User: The target is exodeoxyribonuclease III from Archaeoglobi: MKVATFNVNSINSRLHIVIPWLKEKKPDFFCMQETKVEDRKFPAADFHRLGYHVLFRGRGGQSGVALASVREPVRFSFGLNGEDEDRLIFADFGHLKIINVYIPQGFRIDSEKYAYKLKWLENFYQWLKGLDLSEKILICGDMNVAPEPIDVHSPEKLKNHVCFHEDARRAYRKILDLGFVDLLRKMHPNERIYSFYDYRVKGAIEKGLGWRVDAILATKPLAEKCISCDVDIKPRLAEKPSDHLPIIAEFRDEISG

The starting design is a 63-residue minibinder: MSDEVRRHKALEAENFLDWVEEEIKKLREFRRSGASEREYFRRLRQFIRDFRIYSRILSRLLR

Co-folded model of the target and the binder:
């Protein structure tokens, strides 16, 4: 079984990257964030002709989430308690549940947007507590949190950034402490691996000036079956790329579809 | 059927109709552009394949 997550930074602007990548990697499940397209303009046909079912929710301009799958979900929902439908997909495939998430970025630590981010993280924590965490559950997405100093290029300089501030990291750690394993960090415990390079930072890739804010989180029954979890740099090097990299995880178990 | 599932089905149905209309329009424009019969039939066969796949997914969704 292959699962991938990618903040596409506009799906319509990234089809030239996403479609060839899906043909090559052939993930069974593909979580997308920042689709930046209203539902009527979501490119559903491009996914369907690759044999994917697709769930999507977006309002245009900002945010937006999508989940492509080789299996039809038995049930699904959007948003967190009926709010922020463009930030979360829950999908139940029977013996596997997938949560695709786009956590709020937060702007600045002294802003209402950061207070909103912290509240969103607490509400997400409370919502996750309502699930049976002995089951096979994935949380995939853009967490907008670099969990540890190894996950940012300059931890001392970045300690007041909304994606690395101690309050956001503490709120995120509460979620992990429910029993979710960060698969990229599990498979690479001591390596500096980044999922995001800011467009505005000159030479960010060459200088290693990145962040790890994207993740695939798994409950223990599923984490024990993880064979690999890696970032793919090639999409970031393409023409008109996203500022994020896709993450792909592989598991021993196959999902027939 | 939940309101989420009903809304998703309605949305997918509308997106399918829009896609078919736009693909037919593109094919007719390509034929009028002076394309060779061989290239036109290649694109038409590609549309027929894509339509078959999309229609199958949509038919299952709308059950």
């Amino acid at each position: 079984m292959k699962v991938a997550t990618f903040n596409v930074n506009s799906i319509n602007s990234r089809l030239h990257i996403v479609i060839p990548w899906l043909k090559e990697k052939k993930p069974d499940f593909f979580c997308m964030q920042e689709t930046k397209v209203e539902d009527r303009k979501f490119p559903a046909a491009d996914f369907h002709r690759l044999g994917y079912h697709v769930l999507f929710r977006g309002r245009g301009g900002q945010s937006g989430v999508a989940l492509a799958s080789v299996r039809e979900p038995v049930r699904f929902s959007f948003g967190l308690n009926g709010e922020d439908e463009d930030r979360l997909i829950f999908a139940d495939f029977g013996h596997l549940k997938i949560i695709n998430v786009y956590i709020p970025q937060g702007f600045r630590i002294d802003s209402e947007k950061y207070a909103y981010k912290l509240k969103w993280l607490e509400n997400f924590y409370q919502w996750l507590k309502g699930l049976d965490l002995s089951e096979k559950i994935l949380i995939c997405g853009d967490m907008n949190v670099a969990p540890e100093p190894i996950d940012v290029h300059s931890p001392e300089k970045l300690k007041n950034h909304v994606c690395f501030h101690e309050d956001a990291r503490r709120a995120y750690r509460k979620i992990l402490d429910l029993g979710f394993v960060d698969l990229l960090r599990k498979m690479h415990p001591n390596e500096r691996i980044y999922s995001f390079y800011d467009y505005r930072v000159k030479g960010a890739i060459e200088k290693g000036l990145g962040w790890r804010v994207d993740a695939i989180l798994a409950t223990k029954p599923l984490a024990e079956k993880c064979i690999s979890c890696d970032v793919d740099i090639k999409p970031r090097l393409a023409e008109k790329p996203s500022d994020h990299l896709p993450i792909i995880a592989e598991f021993r178990d196959e999902i027939s579809g | 059927m939940s309101d989420e599932v009903r809304r998703h089905k309605a949305l997918e149905a509308e997106n399918f109709l829009d896609w078919v209309e736009e693909e037919i329009k593109k094919l007719r424009e390509f034929r009028r552009s002076g394309a060779s019969e061989r290239e036109y039939f290649r694109r038409l066969r590609q549309f027929i394949r894509d339509f078959r796949i999309y229609s199958r997914i949509l038919s299952r969704l709308l059950r």

How does it sit?

Advisor: Two helices lie against the target. On the first, His8 meets target Leu55, Phe56 and Phe76, while Leu11, Asn15 and Asp18 gather around target Arg40. The second helix rests on target Ala45, His48 and Arg49. All structures and outcomes here come from computation, not experiment. Each step is compared with the reference, the best design so far.

User: What does D50Q do?

Advisor: It ranks worse. Asp50, on the second helix, lies against target Arg49, and with glutamine the model cannot place the binder reliably. The negative charge beside that arginine probably matters.

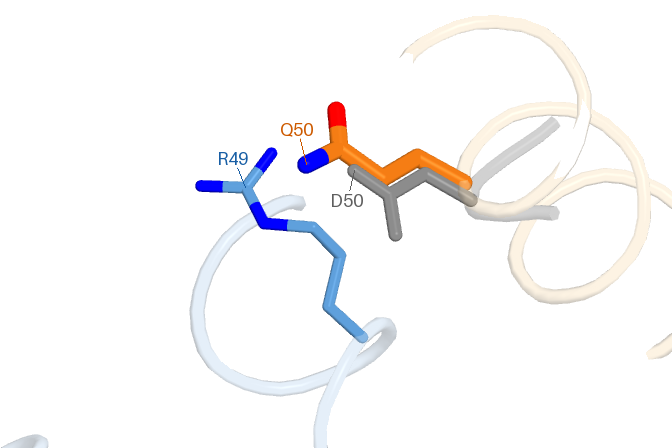
D50Q by target Arg49, with the old side chain gray, the new one orange and target residues blue. Throughout, dashed lines are the polar contacts of just the one model drawn; the text follows the consensus of the predictions, so the two can differ.

User: And E4Q, on the first helix?

Advisor: This ranks better and becomes the reference. Glu4 forms a salt bridge with target Arg57 but sits near the like-charged Glu85. Gln4 gives up the bridge, hydrogen bonds to Glu85 and the backbone of target Phe78, and packs against Phe78. The neutral amide seems to turn repulsion into pairing.

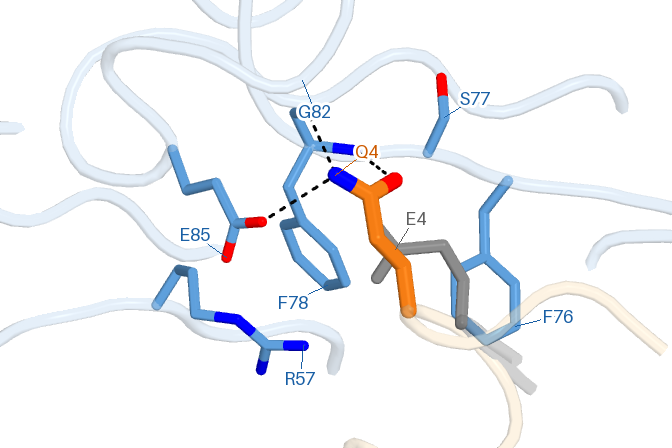
E4Q with target Arg57, Phe78 and Glu85.

User: What about I57P?

Advisor: Predicted binding is worse. Binder Ile57 rests on target His48 and Gly51, whereas proline only grazes His48 and His53. Proline may also distort the second helix.

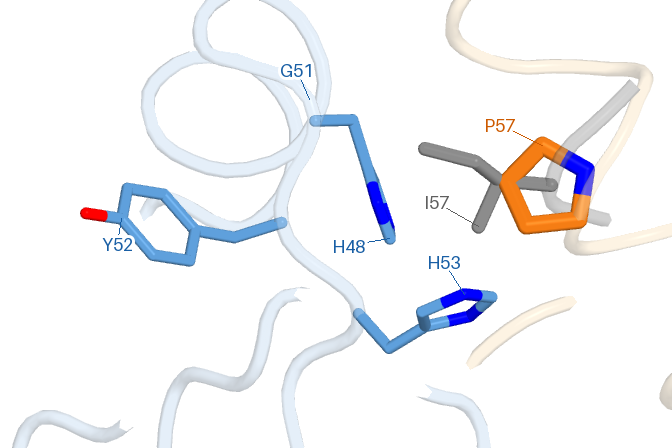
I57P near target His48, Gly51 and His53.

User: How does L11K fare?

Advisor: It is far less likely to bind, by the model. Leu11 packs against target Asp39 and Arg40, and with lysine no convincing complex emerges. A positive charge may be unwelcome so near Arg40.

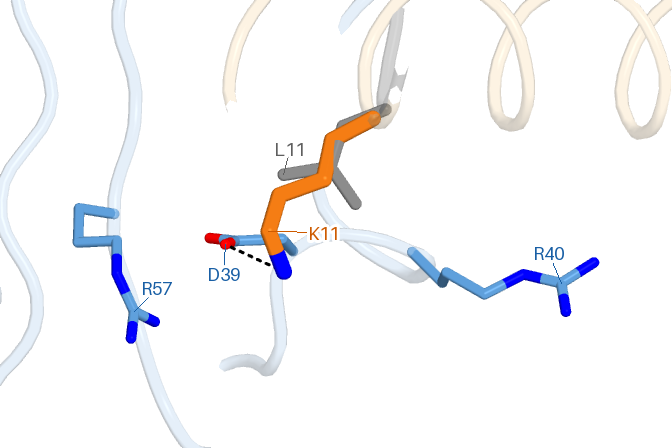
L11K with target Asp39, Arg40 and Arg57.

User: What happens with W19D/R60Y?

Advisor: The pair ranks far worse. Trp19 covers target Ala45, and Arg60 only brushes target His53 and Glu72; after the change, the binder's placement is uncertain. Replacing a large nonpolar contact with a charge is a plausible cause, but neither mutation is tested alone.

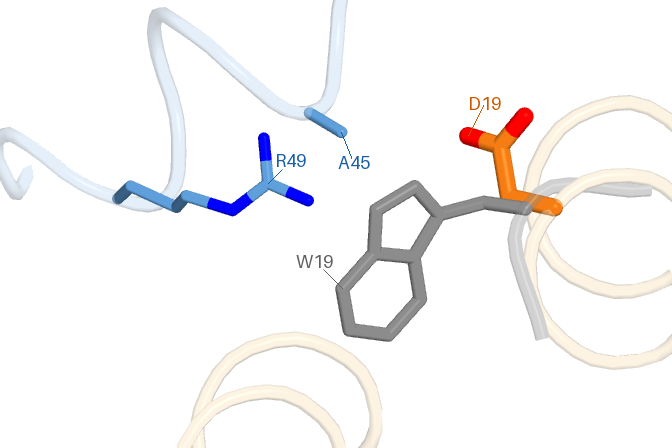
W19D near target Ala45 and Arg49.

User: What about L11W?

Advisor: It is predicted to bind worse. Tryptophan touches target Asp39 and Arg40 just as leucine does, and the binder even adds contacts elsewhere. These don't explain the drop, though the ring may fit less comfortably.

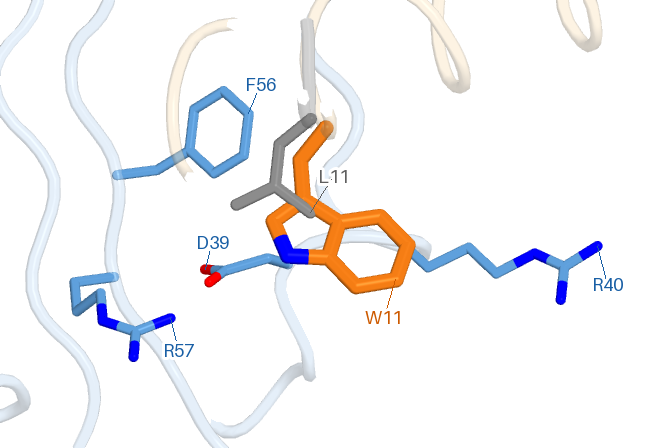
L11W among target Asp39, Arg40, Phe56 and Arg57.

User: And E14S/D50N?

Advisor: This ranks far worse. In the reference, Glu14 hardly reaches target Arg40, while Asp50 forms a salt bridge with target Arg49. The variant has no dependable binding pose. Losing that bridge would fit the D50Q result, though E14S may contribute.

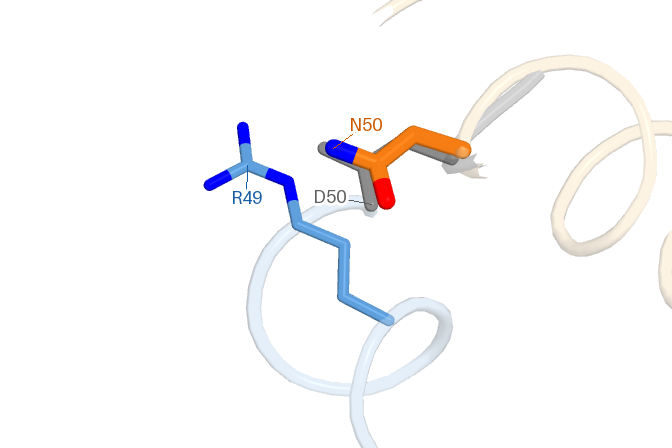
D50N by target Arg49, with the variant laid onto the earlier design's pose.

User: What does E14K do?

Advisor: The ranking is about the same. Lys14 loses glutamate's faint touch on target Arg40 and finds no steady partner. The Asp18 salt bridge to Arg40 and the Asn15 hydrogen bond to target Asp39's backbone also disappear, at little apparent cost.

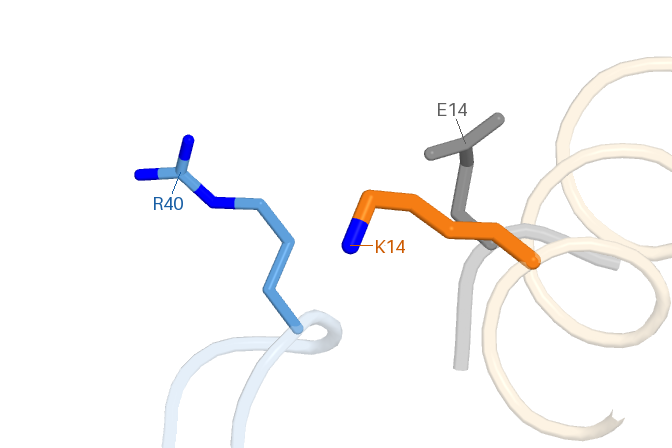
E14K beside target Arg40.

User: And R7K?

Advisor: Predicted binding hardly changes. Both side chains lie against target Arg57 despite sharing its charge. Lysine lacks arginine's salt bridge to target Glu85, so that bridge seems dispensable.

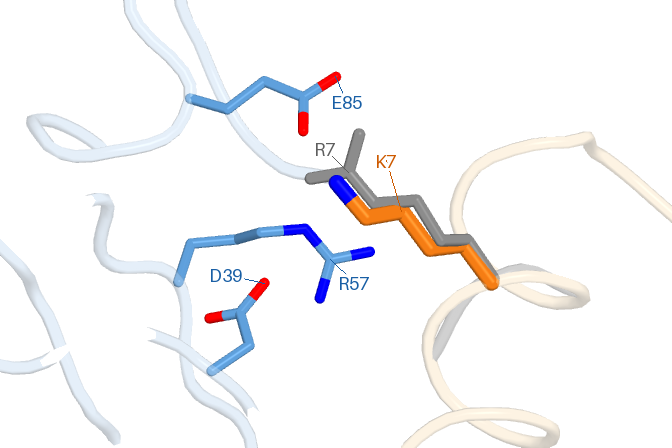
R7K with target Asp39, Arg57 and Glu85.

User: How does N15M fare?

Advisor: It ranks far better and is the new reference. Asn15 hydrogen bonds to target Arg40 and the backbone of Asp39. Methionine gives up those bonds, stays against Arg40 and reaches target Phe56. Its flexible, nonpolar chain probably suits the space between the aromatic ring and the arginine's hydrocarbon stem.

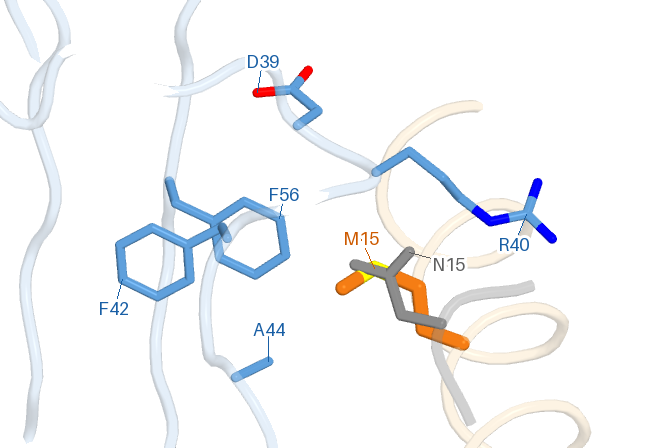
N15M among target Asp39, Arg40 and Phe56.

User: What about W19Y/R63V?

Advisor: The model finds it less likely to bind. Tyr19 still rests on target Ala45, while Val63, at the binder's tail, loses arginine's marginal contact with target Glu72. The smaller ring may cover less surface, but the two effects aren't separated.

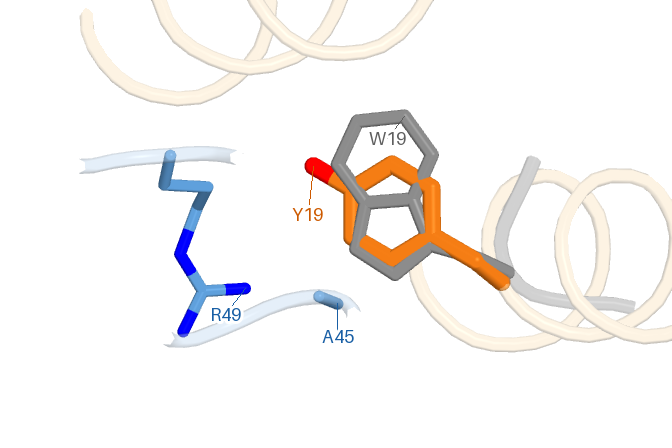
W19Y near target Ala45 and Arg49.

User: And R60Q/R63Q?

Advisor: It ranks about level with the reference. Position 60 trades a salt bridge with target Glu72 for a hydrogen bond and packing with target His53, and Gln63 makes no lasting contact. The trade may balance, or this end may matter little.

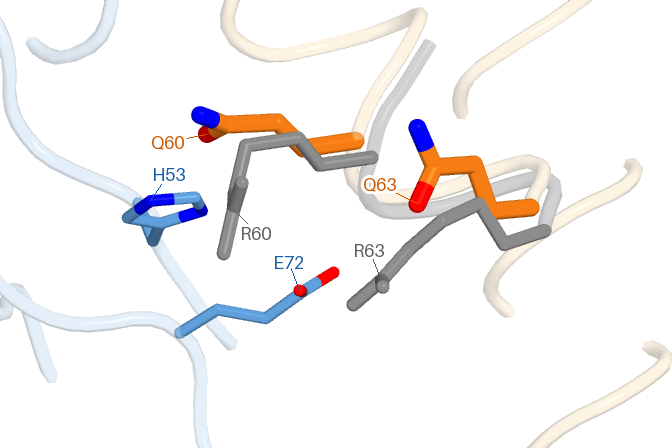
R60Q/R63Q with target His53 and Glu72.

User: What does E12R do?

Advisor: Predicted binding stays much the same. Like glutamate, Arg12 hydrogen bonds to target His48 and packs against Phe56, and it adds a bond to the backbone of target Val54. Nearby contacts are both gained and lost. Either charge appears acceptable here.

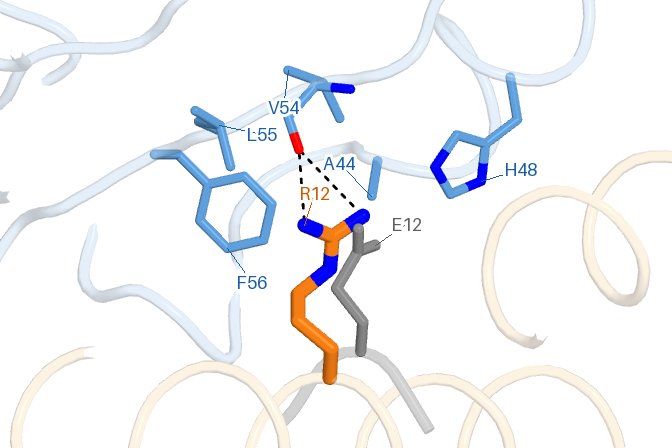
E12R with target His48, Val54 and Phe56.

User: What about Q4K?

Advisor: It ranks far worse. Lysine forms a salt bridge with target Glu85 but loses glutamine's packing and backbone hydrogen bond at target Phe78. That hold on Phe78 appears to be worth more than the charge pair.

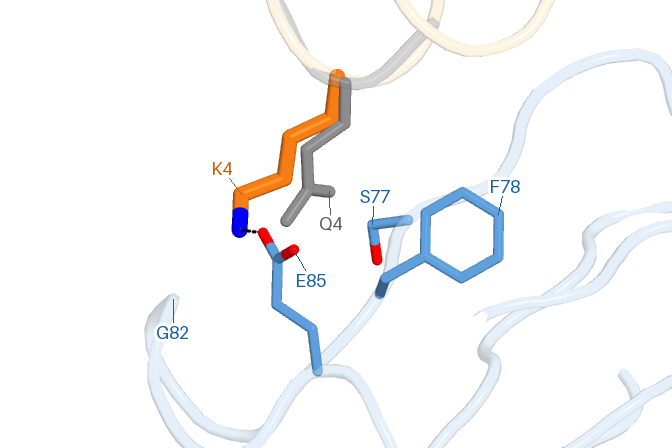
Q4K near target Phe78 and Glu85.

User: And H8Y/E12R?

Advisor: This is predicted to bind better, so both mutations enter the reference. His8 touches target Leu55, Phe56 and Phe76. Tyr8 instead hydrogen bonds to the Phe56 backbone and packs against target Arg57, Phe76 and Phe78. Arg12 bonds to the backbone of target Val54 in place of His48, still touching Phe56. Since E12R alone makes little difference, the tyrosine probably drives the gain, perhaps with help from Arg12.

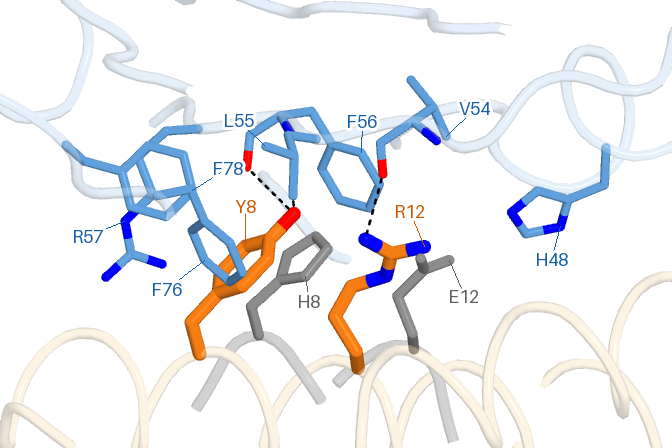
H8Y/E12R with target Val54, Phe56, Arg57, Phe76 and Phe78.

User: How does L11A/I57Q fare?

Advisor: It is far less likely to bind, by the model. Ala11 loses leucine's contacts with target Asp39 and Arg40. Gln57 keeps isoleucine's contact with target His48 and adds packing and a hydrogen bond with His53. A gap at position 11 is a likely cause, but I57Q may share the blame.

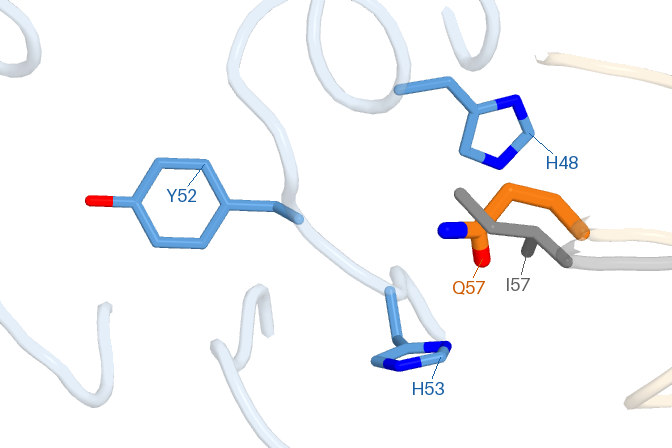
I57Q by target His48, Tyr52 and His53.

User: What about Q4H?

Advisor: It ranks worse. Histidine keeps the backbone hydrogen bond to target Phe78 and still packs against Phe78 and Glu85, but lacks glutamine's hydrogen bond to Glu85. Satisfying both partners seems to be glutamine's advantage.

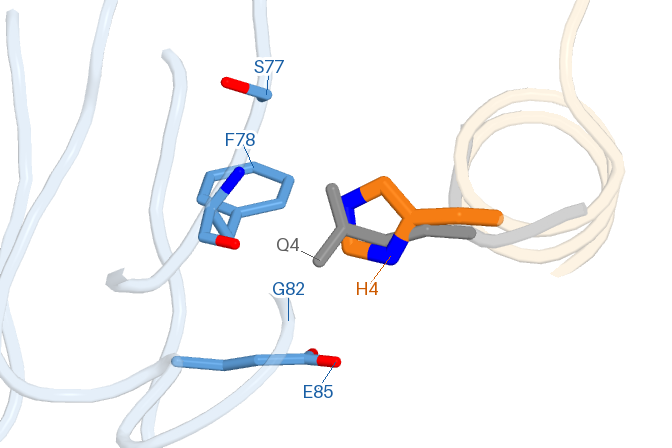
Q4H near target Phe78 and Glu85.

User: Which design is best overall?

Advisor: The one carrying E4Q/H8Y/E12R/N15M, which ranks far better than the start and has a confidently predicted interface: MSDQVRRYKALRAEMFLDWVEEEIKKLREFRRSGASEREYFRRLRQFIRDFRIYSRILSRLLR

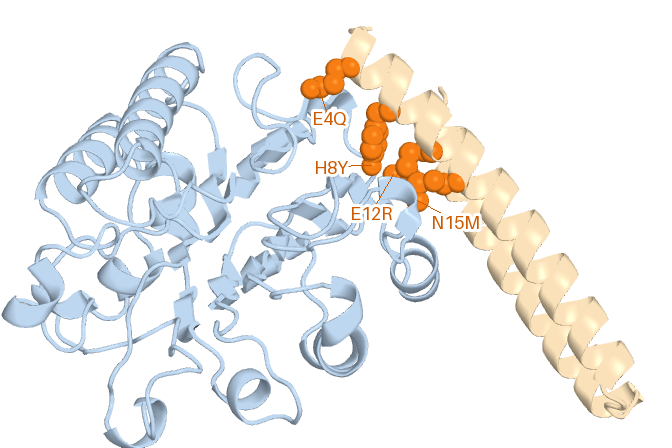
The whole final complex, with the target pale blue, the binder pale orange and side chains that differ from the start as orange spheres.

User: So what does this target want from a binder?

Advisor: On the first helix, the predictions favor glutamine at position 4, linking target Phe78's backbone with Glu85, and tyrosine at 8, against target Phe76 and Phe78. They favor medium-sized nonpolar side chains, Leu11 and Met15, over target Asp39 and Arg40, with the methionine reaching Phe56. On less direct evidence, Trp19 is worth keeping over target Ala45.

On the second helix, they favor aspartate at 50, facing target Arg49, and Ile57 against target His48. Binder positions 7, 12, 14, 60 and 63 tolerate at least some polar substitutions.

They argue against a charge or histidine at 4, lysine or tryptophan at 11, a neutral amide at 50 and proline at 57, and probably against shrinking positions 11 or 19.